Q: A tyrosine on one helix of the target, a DUF2513 domain-containing protein from Pseudomonas, lies against two helices of a 77-residue minibinder.

The target is: MKRDMKLVFEILVFIETCVTDIGPAYYEIAQEIGIKRGALDSGDAEEALLEEIVYHLDMLVGGGKISKYEREPNAEQTDETFYQLTWDGHDLLDSMRQVVSIR

The starting binder is: HKRSVGQLTPAERKKARIIVRQVAERQAKWMGIPPLSEAVQAELAEQLLEVYDEVPDDLLHLQALKIFNRYIARALQ

Predicted complex (target, then binder):
């Protein structure tokens, strides 16, 4: 699976805009991008997009651009994973914006 | 292979209710709106349970969010 820098940009922008301190959950990222791309069909397009999102989230975590917080399940909550931008993730996003904003 | 909603275990029903509550609470914060009533959350949880056997476990939150958004879209129109 190849790295998709447009998808990387969409993920980083959405994480930056999240109103909560711990960032968005995986399923919130998936929905935001899926709606924008018209791919939430509960079928092949959705499945392909979700695989790309997981691949890129894992790669961004491994590359130190985002961090993940895994909340333990208990009587009041299920197991969930949330994502935050690291300092390097902010730098990457800022640099991508400079390229986009140049003309 | 597919079970009816009445055949789901109490643990599965509780899990669906928790998922819907968590999704609805986070979305209410995103939208700046009051939380959904317990009655509405129960109705959305029943909708999640209707497809529980068809949705992979790791996609239940996404399915709940789709259900929530469908409800909100109707309420706002």
């Amino acid at each position: 699976m190849k790295r998709d820098m447009k998808l990387v940009f969409e993920i980083l922008v959405f994480i930056e805009t999240c109103v909560t301190d711990i960032g968005p959950a995986y399923y919130e990222i998936a929905q935001e991008i899926g709606i924008k791309r018209g791919a939430l069909d509960s079928g092949d397009a959705e499945e392909a997009l979700l695989e790309e999102i997981v691949y890129h989230l894992d790669m961004l975590v491994g590359g130190g651009k985002i961090s993940k917080y895994e909340r333990e399940p208990n009587a009041e909550q299920t197991d969930e994973t949330f994502y935050q931008l690291t300092w390097d993730g902010h730098d990457l996003l800022d640099s991508m914006r400079q390229v986009v904003s140049i003309r | 292979h597919k079970r009816s909603v009445g055949q789901l275990t109490p643990a599965e029903r509780k899990k669906a209710r928790i998922i819907v509550r968590q999704v609805a609470e986070r979305q209410a914060k995103w939208m700046g709106i009051p939380p959904l009533s317990e009655a509405v959350q129960a109705e959305l949880a029943e909708q999640l349970l209707e497809v529980y056997d068809e949705v992979p476990d790791d996609l239940l939150h996404l399915q709940a969010l789709k259900i929530f958004n469908r409800y909100i879209a109707r309420a706002l129109q």

What kind of evidence is there on changing this binder?

A: All structures and binding effects here are predictions, and none is a measurement. Each mutant is compared with the parent, the best design so far.

Q: Binder A28, in helix 1, has no steady contact with the target. What does A28E do?

A: Computed binding goes up, and the swap is kept. The glutamate has no steady partner either, so contacts don't explain the gain.

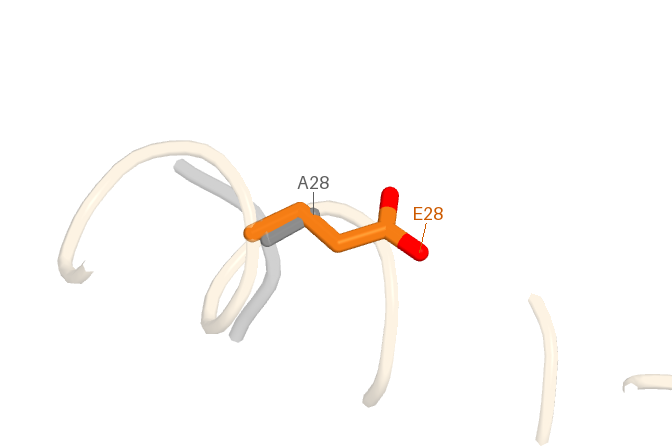
Binder swap A28E, old side chain gray and new orange; target residues, blue in close-ups, are too distant to appear. Dashes in these pictures mark polar contacts in a single prediction; a bond that most other predictions lack is treated as absent in the text.

Q: Binder L62, in helix 3, rests against target Y27, Q31 and L50. What about L62V?

A: Predicted binding is much weaker. The mutant can't be placed reliably on the target, so its contacts are unknown. Valine may be too short for this patch.

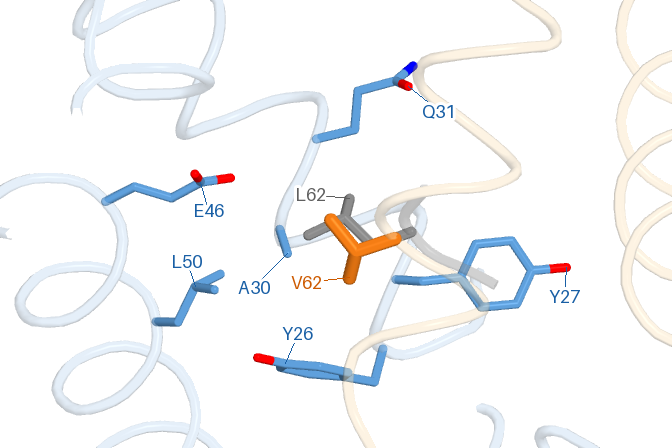
L62V beside target Y27, Q31 and L50.

Q: Binder W30, in helix 1, touches target F14, C18 and V19. How does W30R fare?

A: The calculation favors it, and it joins the parent. Arginine still lies against F14 and adds a salt bridge to target E28. Its long stem and positive tip probably suit a spot where nonpolar and acidic surfaces meet.

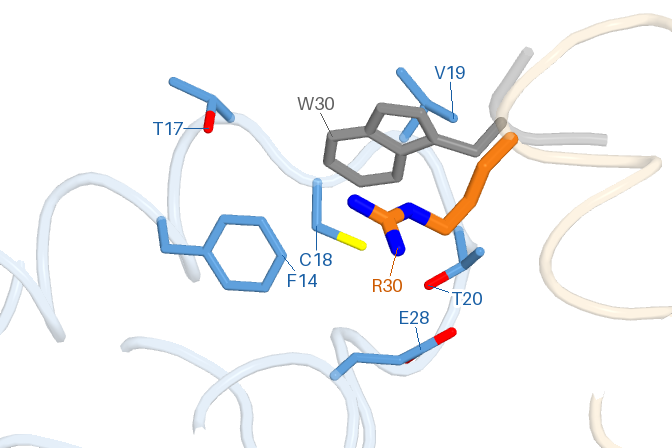
W30R with target F14, C18, V19 and E28.

Q: In this parent, binder L62 touches target Y27, A30, Q31 and L50. What does L62V do here?

A: Computed binding drops sharply. Valine meets only target Y26 and Y27, which suggests that leucine's extra carbon is needed to span the patch.

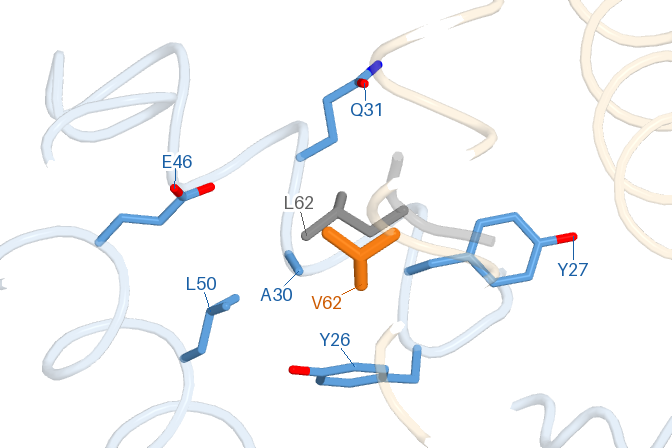
L62V among target Y26, Y27, A30, Q31 and L50.

Q: Binder K66, in helix 3, forms salt bridges with target D41 and E46. What follows from K66N?

A: It is strongly disfavored by the calculation. Asparagine hydrogen-bonds to target Q31 instead, and binder R26 loses its packing against target E28. A short, neutral side chain apparently can't replace two charge pairs.

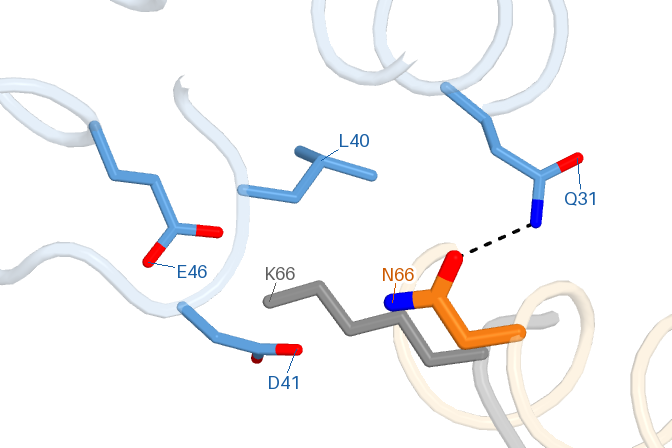
K66N near target Q31, D41 and E46.

Q: Binder R26, in helix 1, hydrogen-bonds to target T20 and the G23 backbone, lies against E28 and F82, and pairs with E28's charge. And R26N?

A: Predicted binding is weaker. Asparagine manages only a hydrogen bond to target E28. Binder R30 leaves target F14 and takes over the T20 and G23 bonds, which may cushion the loss.

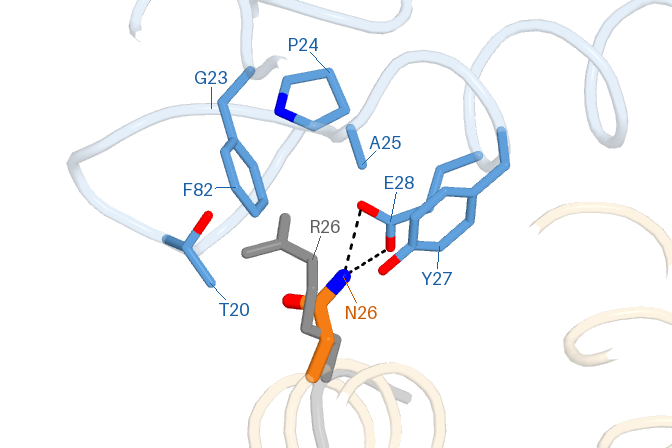
R26N with target T20, G23, E28 and F82.

Q: Binder L65, in helix 3, sits against target Y27, E28 and Q31. What happens with L65H?

A: Computed binding falls a long way. Histidine touches the same residues, though binder R26 no longer packs against target E28. A flat, polar ring may fit here less well than leucine.

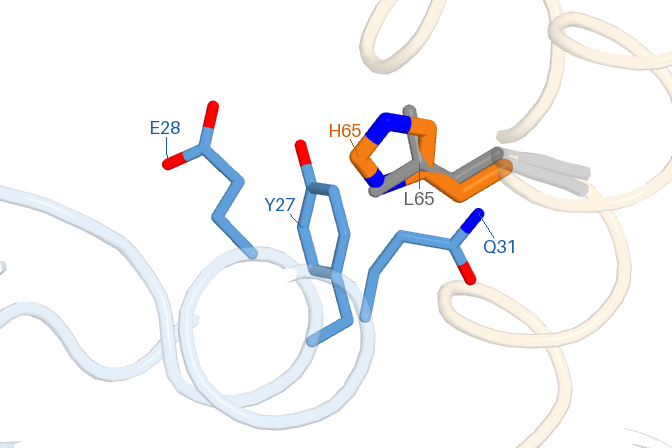
L65H against target Y27, E28 and Q31.

Q: Binder Q22, in helix 1, touches target Q77 and hydrogen-bonds to T78. How about Q22E?

A: Predicted binding is stronger, and the swap is carried forward. Glutamate keeps those contacts, adds packing and a backbone hydrogen bond at T78, and forms a salt bridge with target R71. The closer hold on this loop, the charge, or both may help.

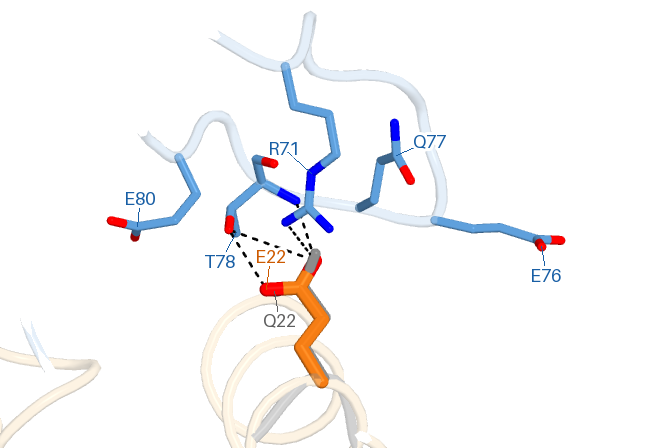
Q22E beside target R71, Q77 and T78.

Q: Binder Y52, in helix 2, makes no lasting target contact. Does Y52L matter?

A: Computed binding is about level, so the parent stays. Leucine doesn't engage the target either, which probably explains the indifference.

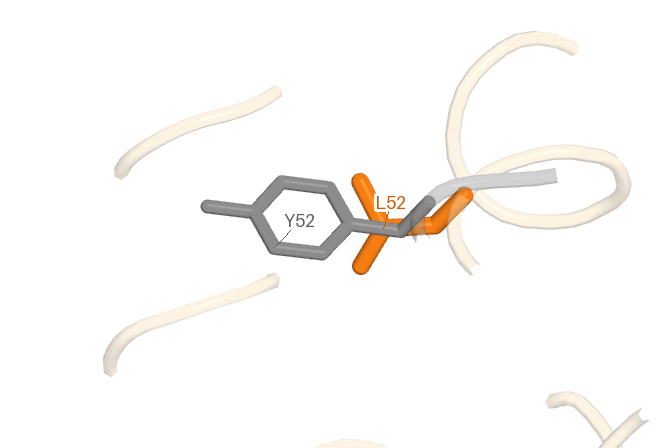
Y52L, with no target residue near enough to draw.

Q: Binder L62 still meets target Y27, A30, Q31 and L50. What does L62I give?

A: The calculation disfavors it. Isoleucine reaches target Y26, Y27 and L50 but misses A30 and Q31. Binder L59 also loses target L50, and binder L65 loses target E28. Isoleucine is leucine's size but branches next to the backbone, like valine, so shape seems to count as well as length.

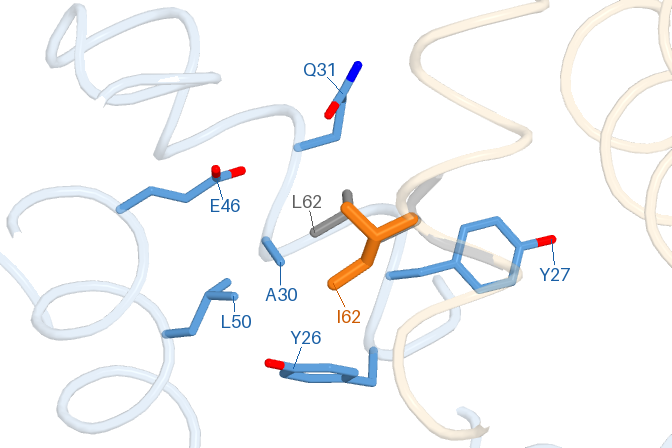
L62I among target Y26, Y27, A30, Q31 and L50.

Q: Binder R26 links target T20, G23, E28 and F82. What is the effect of R26Q?

A: Predicted binding is far weaker. Glutamine only hydrogen-bonds to target E28. Binder K66 trades target D41 for S42, and binder K14 gains a bond to the target's A75 backbone. These additions apparently can't offset losing arginine's charge and reach.

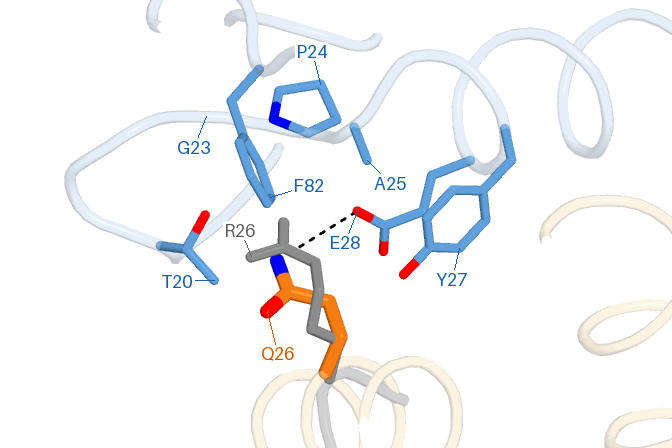
R26Q near target T20, G23, E28 and F82.

Q: Binder E22 pairs with target R71 and holds Q77 and T78. What about E22T?

A: Computed binding hardly moves, and the parent keeps E22. Threonine loses the salt bridge but retains both kinds of hydrogen bond to target T78, and touches Q77 and D79. Nearby, binder I18 and I19 settle against T78, while binder R21 releases the target's E76 backbone. The salt bridge thus looks dispensable if the loop is held in other ways.

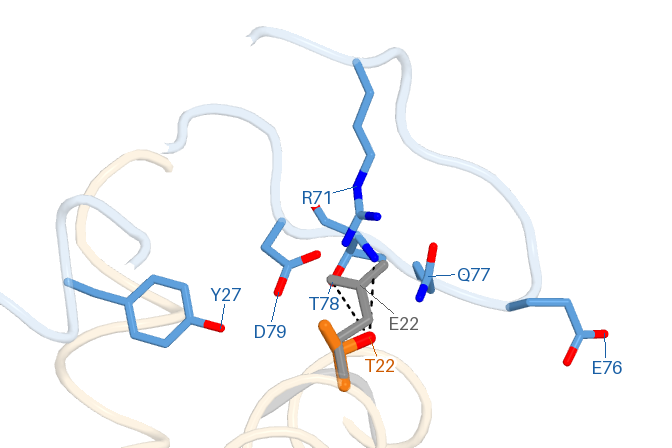
E22T with target R71, Q77, T78 and D79.

Q: How does R26W compare, replacing the binder arginine that contacts target T20, G23, E28 and F82?

A: Computed binding goes down steeply. Tryptophan touches and hydrogen-bonds to target E28 alone, and binder E22, Q27 and R30 each lose a contact, although R30 finds target E32. The bulky, neutral ring probably unsettles its neighbors without replacing arginine's bonds.

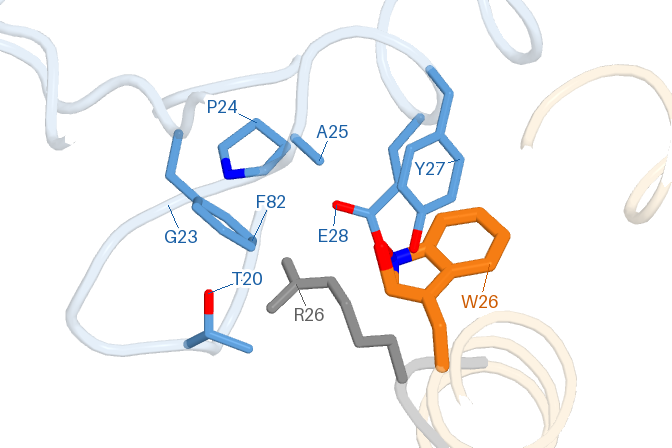
R26W beside target T20, G23, E28 and F82.

Q: Binder L65 lies on target Y27, E28 and Q31. What comes of L65F?

A: The calculation heavily disfavors it. Phenylalanine has the same partners, so contacts alone don't explain the drop. As with histidine, ring shape may be the trouble.

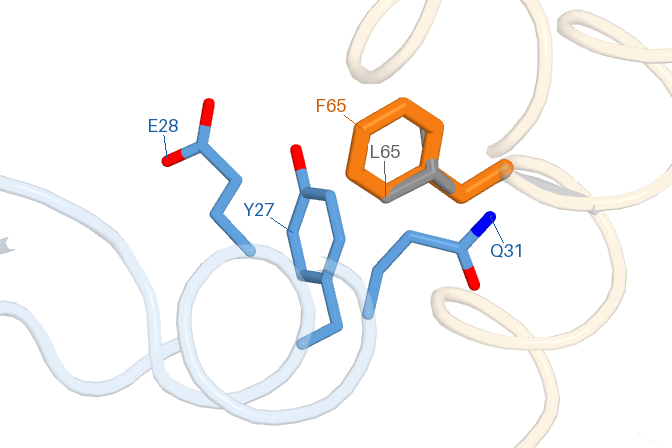
L65F against target Y27, E28 and Q31.

Q: And L65W, at that same leucine facing target Y27, E28 and Q31?

A: Much weaker binding is predicted. Tryptophan keeps target Q31 but leaves Y27 and E28 for I35 and L40, and binder helix 1 loses contacts with target Q77, F82 and E28. All three rings fare poorly, suggesting a space better suited to a compact aliphatic side chain.

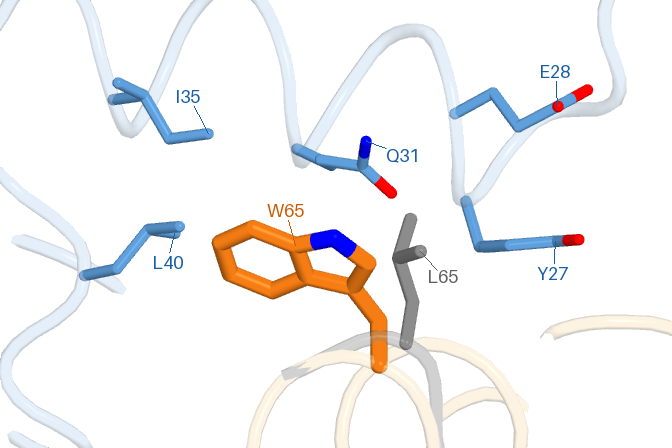
L65W with target Y27, E28, Q31, I35 and L40.

Q: What does R26I do in place of the binder arginine spanning target T20, G23, E28 and F82?

A: It lowers computed binding greatly. Isoleucine only grazes target Y27, E28 and F82, while binder R30 loses target F14 and binder K66 loses packing against target D41. A short, nonpolar side chain presumably offers little to this polar site.

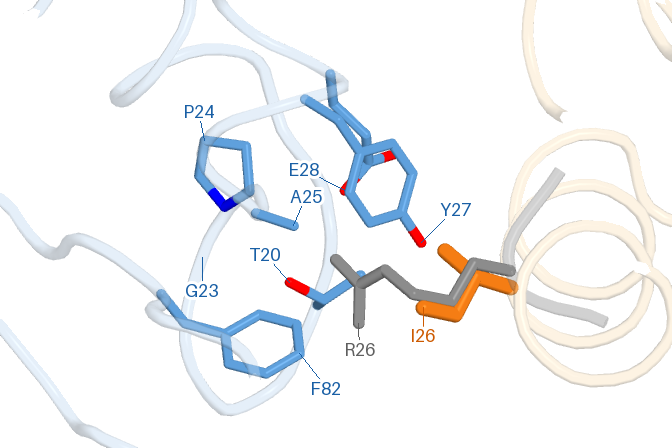
R26I near target T20, Y27, E28 and F82.

Q: Which design comes out best overall?

A: The one carrying A28E/W30R/Q22E, with predicted binding far stronger than at the start and a confidently modelled interface.

Its sequence is: HKRSVGQLTPAERKKARIIVREVAERQEKRMGIPPLSEAVQAELAEQLLEVYDEVPDDLLHLQALKIFNRYIARALQ

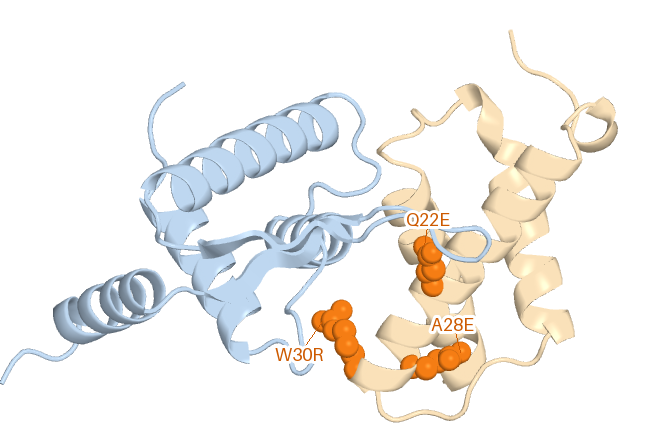
The final complex, target pale blue and binder pale orange, with the A28E/W30R/Q22E side chains as orange spheres.

Q: What does this target want from a binder?

A: On binder helix 1, the predictions favor a polar network. Position 26 calls for arginine, which ties together target T20, G23, E28 and F82. Position 22 takes glutamate or threonine, bonded to the side chain and backbone of target T78. At position 30, arginine is preferred to tryptophan, though in the final model it rests on target F14 and T20 without its earlier salt bridge. Glutamate is also favored at binder position 28, for no reason the contacts reveal.

On binder helix 3, they favor leucines at 62 and 65 against target Y27 and Q31, and lysine at 66 between target D41 and E46. They argue against neutral replacements at 26, branching next to the backbone at 62, rings at 65, and a short, uncharged side chain at 66.